Variants of a minibinder against a Stenotrophomonas BLUF domain-containing protein

The target is a BLUF domain-containing protein from Stenotrophomonas.

Target sequence: MTLHALVYFSQAISGLTIDQIDDLTQDAAEHNHLAGVTGILLTDGIHFLQYIEGPEDGLALTYSRILNARSHTEIVELGRSRGGQRRFPYRSMRWIPVDEPELRIAVRSDWRGLAQRRVRLIEGISHTGIDRMRSVVGPYIN

Starting binder sequence: SERERRRELQQELARLLIAMARIARNLEDPDIKAEAFRKLELYQRLPSEAAKSSSPSAIPTMERIIRGFTDVIERFAAALRREQ

Structure prediction before any mutation:
Amino acid sequence: MTLHALVYFSQAISGLTIDQIDDLTQDAAEHNHLAGVTGILLTDGIHFLQYIEGPEDGLALTYSRILNARSHTEIVELGRSRGGQRRFPYRSMRWIPVDEPELRIAVRSDWRGLAQRRVRLIEGISHTGIDRMRSVVGPYIN
Amino acid sequence: SERERRRELQQELARLLIAMARIARNLEDPDIKAEAFRKLELYQRLPSEAAKSSSPSAIPTMERIIRGFTDVIERFAAALRREQ
Repeated sequence: MTLHALVYFSQAISGLTIDQIDDLTQDAAEHNHLAGVTGILLTDGIHFLQYIEGPEDGLALTYSRILNARSHTEIVELGRSRGGQRRFPYRSMRWIPVDEPELRIAVRSDWRGLAQRRVRLIEGISHTGIDRMRSVVGPYIN
Repeated sequence: SERERRRELQQELARLLIAMARIARNLEDPDIKAEAFRKLELYQRLPSEAAKSSSPSAIPTMERIIRGFTDVIERFAAALRREQ
């Protein structure tokens, strides 16, 4: 089946604590597992940048839960793709702390790599959103 | 108040996690960098586990976690400075 991917940016609710972020991530991991979805959550404590991927129907269910979650607001889709192999095959959802400048760079990165086949033709492409996320995630992959 | 103290400790832990993440990413020695990320992962999980298992009071447990993490961060910050 075709794997889809989605990346979005949002504002975390004020006062969200570390144990609450961990708890919502564990809950998301359980639902994502059942839906065939894997994902990564970057946060500076104020903002969320989340990448998810999986089969179309599973991703739609996961995104619906994200849109209705009370943990964040002002959700902005940064990119989407159809067809491909899983880029971040984790057995559970992982949240990764980043500082605000690193999160801003990731948000402003080129996410066309999720939507366009020609991203590899752009000079200096090592700075795509996917490339940057691989750099952030790399230490957590065993 | 107990509620206010818990909030302060959670905010401090968030600052420490973000600081450690920056240090770990900037380390160049692959063995030191890998160890830094293993410590970061541990301290991401300890507060949630402590909150679930500590019925009488989470505050002393959180304070111990923060002291231990501060010591870890100082050691890896020193390692980063030596690389520069």

All structures and binding effects here are computed rather than measured, and may be mistaken.

1. The first variant changes the binder's R to T at position 7, F to L at 37 and L to M at 40. Set against its parent, the starting design, its predicted binding is inferior. In the parent's second helix, F37 lies against target P139 and Y140, and binder L40 against target P97; binder R7 has no stable partner. The variant cannot be placed reliably, so loss of the aromatic ring is only a suspect.

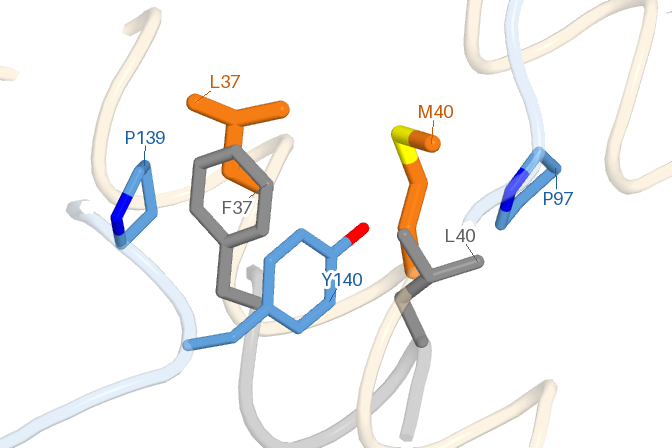
F to L at 37 and L to M at 40 by target P97, P139 and Y140, with old side chains gray, new ones orange and target residues blue. These views use one predicted model apiece and draw its polar contacts as dashes; some don't hold up in repeat predictions, and the text doesn't count them.

2. Changing Q to V at position 10, I to T at 18 and L to N at 40 makes for a far worse predicted binder. Parent Q10 hydrogen-bonds to target D19 and the backbone of target I18, which valine's side chain cannot do. The other changes put polar groups where hydrophobic ones met target V98 and P97. Any could matter, and no dependable pose emerges.

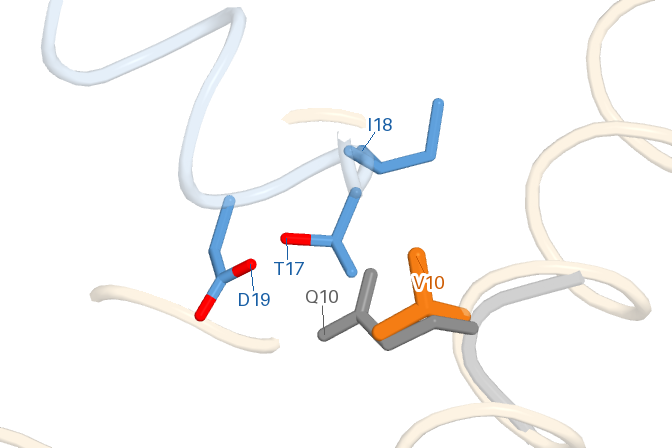
Q to V at 10, overlaid on the parent's pose, by target T17, I18 and D19.

3. With I to K at position 18, Q to I at 44 and A to N at 51, the variant is expected to perform far worse than the parent. Its placement is uncertain, but isoleucine cannot reproduce Q44's hydrogen bond to the backbone of target W95, and lysine brings charge to a packing site beside target V98.

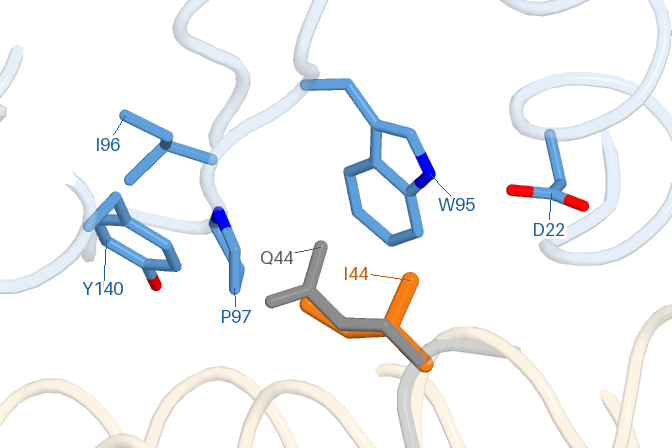
Q to I at 44, overlaid on the parent's pose, by target W95 and P97.

4. Next come L to I at position 17, F to L at 37 and Q to N at 44. Predicted binding is far inferior to the parent's. With no trustworthy pose, one can only infer that shape matters: isoleucine branches differently against target I18 and P97, leucine lacks the ring, and asparagine may fall short of the target's W95 backbone.

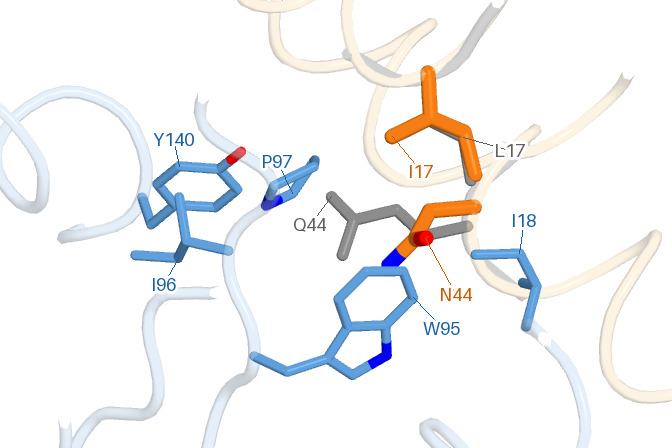
Q to N at 44 and L to I at 17, overlaid on the parent's pose, by target I18, W95 and P97.

5. Changing F to W at position 37 makes for a far better predicted binder. The ring leaves target P139 and Y140 for target I96 and V137, where the larger indole plausibly covers more hydrophobic surface. Binder I18 also gains contact with target P97, and binder Q44 a hydrogen bond to target R94. This variant becomes the parent.

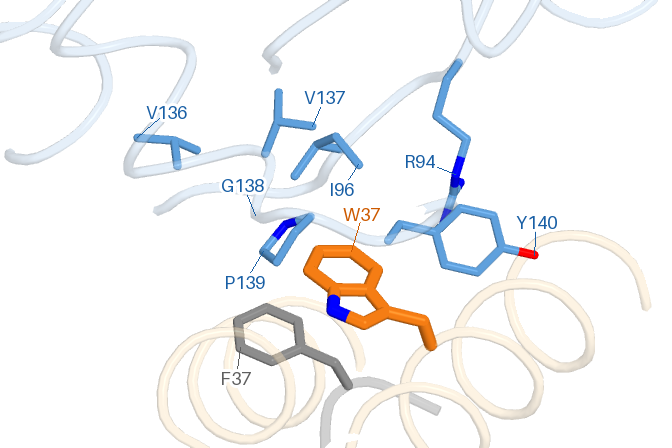
F to W at 37 by target I96, V137, P139 and Y140.

6. With A to L at position 14, the variant is predicted to perform worse than the parent. Alanine only grazes target I18, whereas leucine reaches target I18, I21 and W95. However, binder W37 loses target I96, and binder E41 its salt bridge to target R91. Better local packing may come at the second helix's expense in this parent.

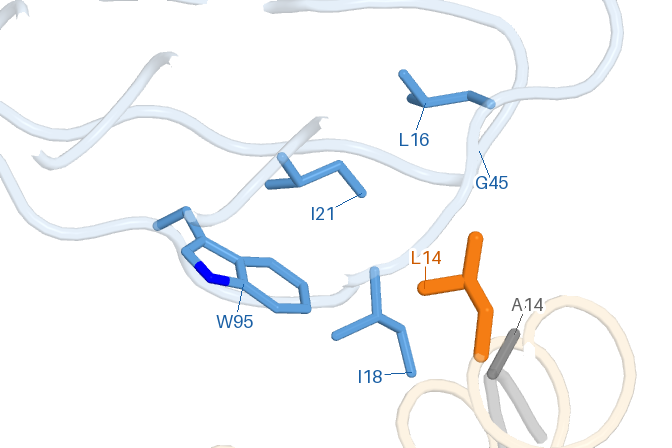
A to L at 14 by target I18, I21 and W95.

7. This variant combines A to L at position 14, R to M at 25 and Q to H at 44. Its computed binding is far inferior. Methionine gives up R25's salt bridge to target E102, and histidine still bonds to target W95 but no longer to its backbone. The binder moves, and its W37 leaves target I96 and V137. These losses probably outweigh the added leucine packing.

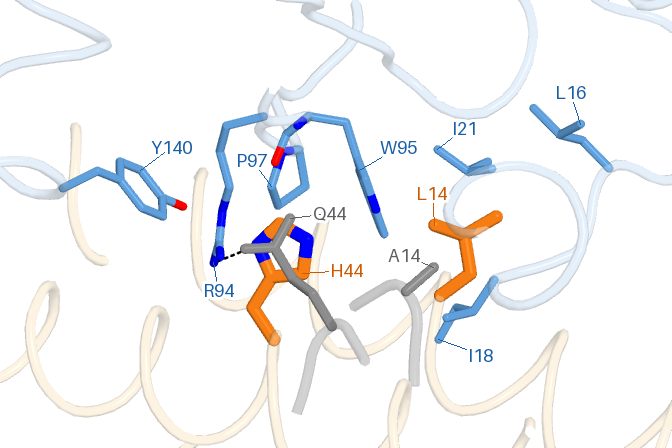
Q to H at 44 and A to L at 14 by target I18, I21 and W95.

8. Changing L to Q at position 17 gives a far worse predicted binder. Leucine sits against target I18 and P97, both nonpolar. The variant has no reliable pose, but an amide there would presumably shed water without finding good hydrogen-bond partners.

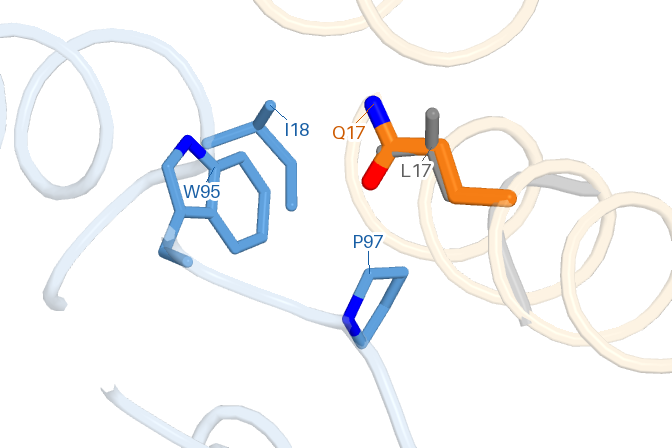
L to Q at 17, overlaid on the parent's pose, by target I18, W95 and P97.

9. With W to S at position 37, Q to Y at 44 and P to S at 47, the variant is expected to perform far worse. In a shifted pose, tyrosine keeps the bond to the target's W95 backbone and packs broadly. The serines, though, surrender packing against target I96 and V137 (from 37) and target I18 and D19 (from 47), which seems the likelier cost.

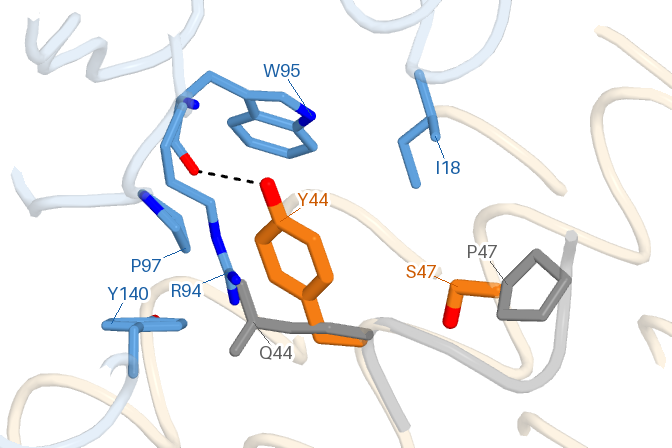
Q to Y at 44 and P to S at 47 by target I18 and W95, with the parent overlaid on the new pose.

10. Here the changes are E to Q at position 41, S to N at 48 and K to E at 52. Against the parent, predicted binding is inferior. The binder shifts, with position 41 losing its salt bridge to target R91 and position 48 its hydrogen bond to target D23. A glutamate near that aspartate may also be unwelcome.

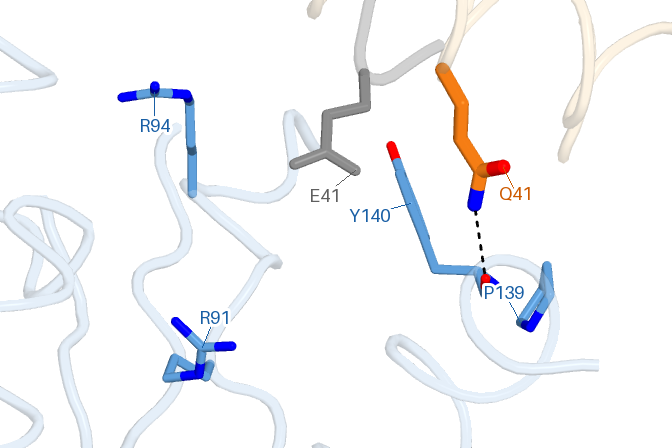
E to Q at 41 by target R91, R94 and Y140.

11. Changing K to Q at position 52 makes for a worse predicted binder. Both side chains only brush target D23, so local contacts explain little. Removing a positive charge near that acid may contribute, as may binder W37's lost contact with target V137.

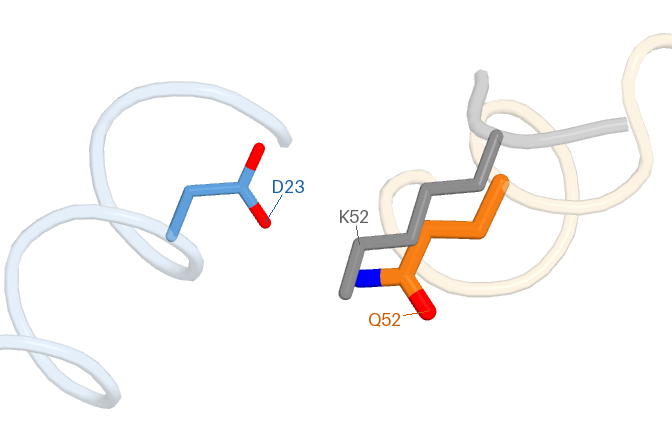
K to Q at 52 by target D23.

12. With L to E at position 40, P to N at 47 and S to Y at 48, the variant is predicted to perform far worse. Compact parent residues 47 and 48 fit against the target helix around D19, where tyrosine may be too bulky, while glutamate brings charge near target P97. There is no convincing pose to check either idea against.

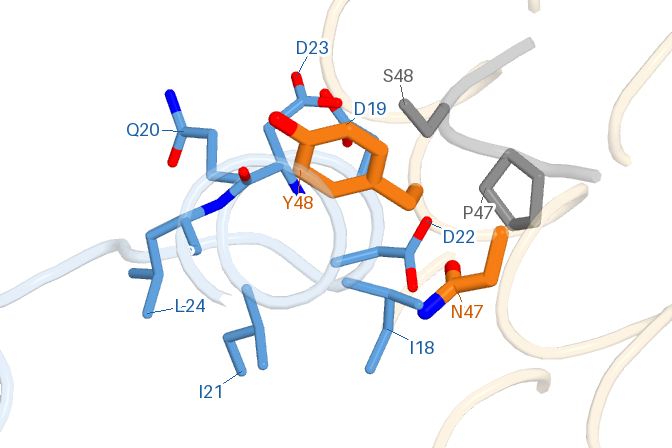
S to Y at 48 and P to N at 47, overlaid on the parent's pose, by target I18, D19 and D22.

13. This variant carries A to F at position 21, W to M at 37 and L to I at 40. Its modelled binding is far inferior. Position 21 trades target P97 for target I96 and V136, while methionine settles on target P139 and Y140. Phenylalanine thus takes over part of the indole's site, apparently without making up for it.

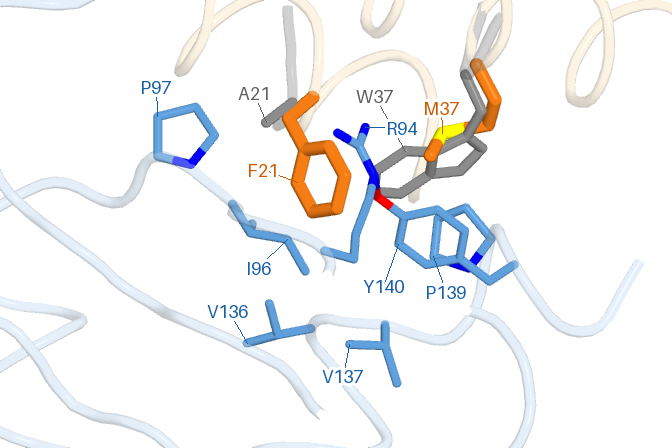
W to M at 37 and A to F at 21 by target I96, V136, P139 and Y140.

14. Changing E to R at position 41 yields a far worse predicted binder. Glutamate pairs with target R91 and lies against target R94. Arginine, presumably repelled by both, turns to the target's P139 backbone and Y140. The disturbance reaches the first helix, where binder L17 loses target I18 and P97.

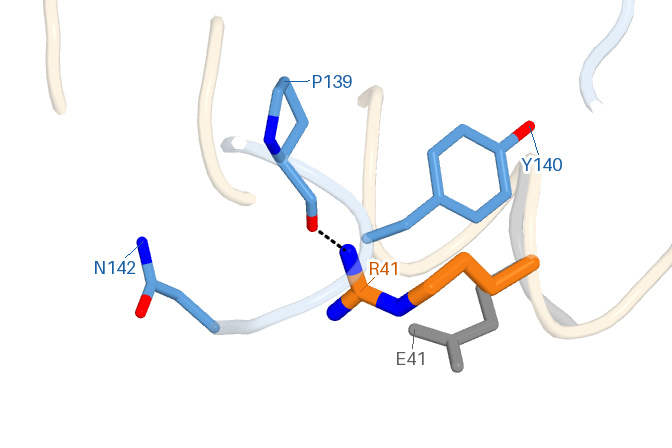
E to R at 41 by target P139 and Y140, with the parent overlaid on the new pose.

15. With A to P at position 21, the variant is expected to perform far worse than the parent. Alanine rests on target P97 from within the first helix. Proline lacks the backbone hydrogen a helix needs and probably distorts this one, though no firm pose is available to show it.

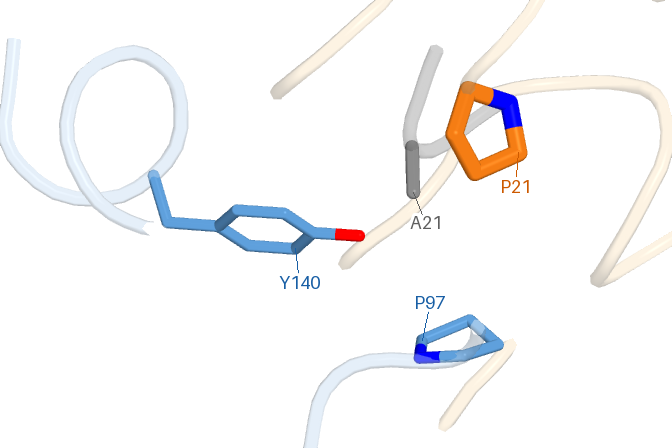
A to P at 21 by target P97 and Y140.

16. Next are R to S at position 22, E to Q at 41 and R to I at 45. Predicted binding is far inferior. The old residues form salt bridges with target D99, R91 and D22 respectively. All are lost, although serine still hydrogen-bonds to target D99, and the binder shifts. Charge pairing probably helps to orient this parent.

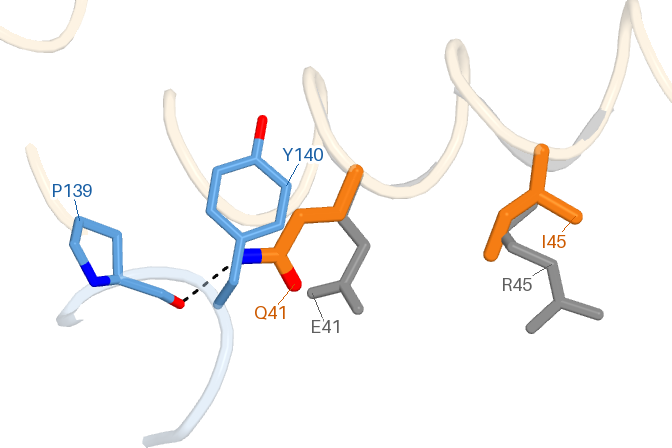
E to Q at 41 and R to I at 45, with target P139 and Y140 and the parent overlaid on the new pose.

17. Changing R to N at position 45, P to K at 47 and K to H at 52 makes for a far worse predicted binder. Asparagine cannot keep R45's salt bridge to target D22, and lysine is unlikely to mimic proline's fit against target I18 and D19. The pose is unresolved, and no single change can be blamed.

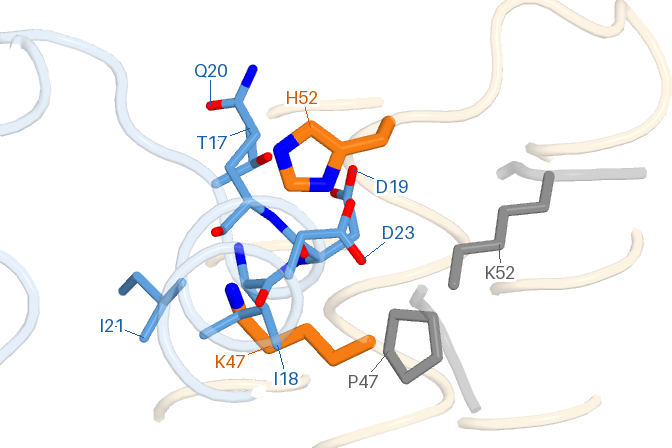
P to K at 47 and K to H at 52, overlaid on the parent's pose, by target I18, D19 and D23.

18. With A to L at position 14, W to Y at 37 and K to Q at 52, the variant is predicted to perform better than the parent, and is kept. The binder resettles, with leucine against target L16, I21 and W95, tyrosine against target P139 and Y140, and glutamine free of steady contact. Binder R6 gains a salt bridge to target D19, while binder R22 loses its bridge to target D99. The changes at 14 and 52 each hurt alone, so their effects seem to depend on context; perhaps tyrosine permits a pose that accommodates the leucine.

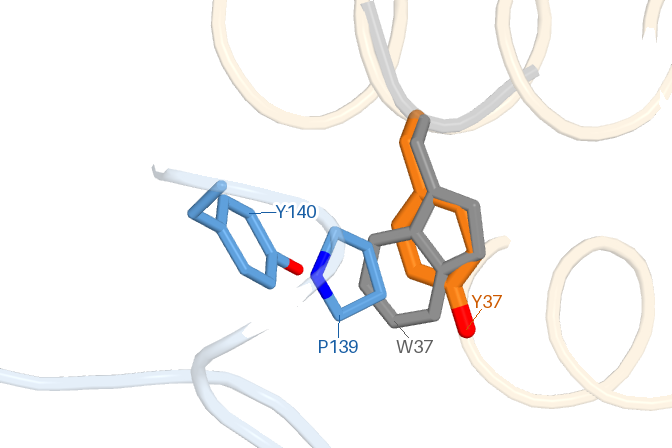
W to Y at 37 by target P139 and Y140, with the parent overlaid on the new pose.

This last variant is the best overall, with a confidently modelled interface and predicted binding far better than the start's.

Final binder sequence: SERERRRELQQELLRLLIAMARIARNLEDPDIKAEAYRKLELYQRLPSEAAQSSSPSAIPTMERIIRGFTDVIERFAAALRREQ

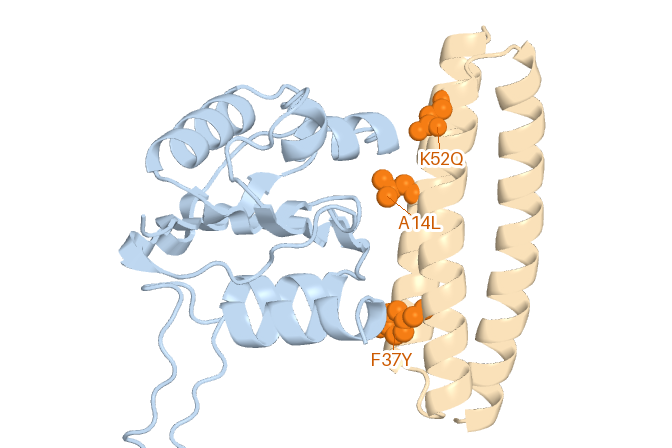
The final complex, with the target pale blue, the binder pale orange and side chains that differ from the start as orange spheres.

The predictions favor a hydrophobic face on the binder's first helix: L13 against target I18, and binder L17, I18 and a small A21 against target P97 and V98. On the second helix they favor an aromatic residue at 37. Tryptophan gives the only isolated gain, while tyrosine works in the company of binder L14 and Q52.

Around this core, the favored designs keep glutamines at binder positions 10 and 44, which bond to the target backbone at I18 and W95, and arginine at 25 facing target D99 and E102, although these were changed only in combination. They also keep glutamate at binder position 41.

The clearest things to avoid in the binder are a polar residue at 17, proline at 21 and a positive charge at 41. Every variant without a ring at 37 also fares worse. Extra packing, as at 14, is predicted to be worthwhile only when the rest of the interface can accommodate it.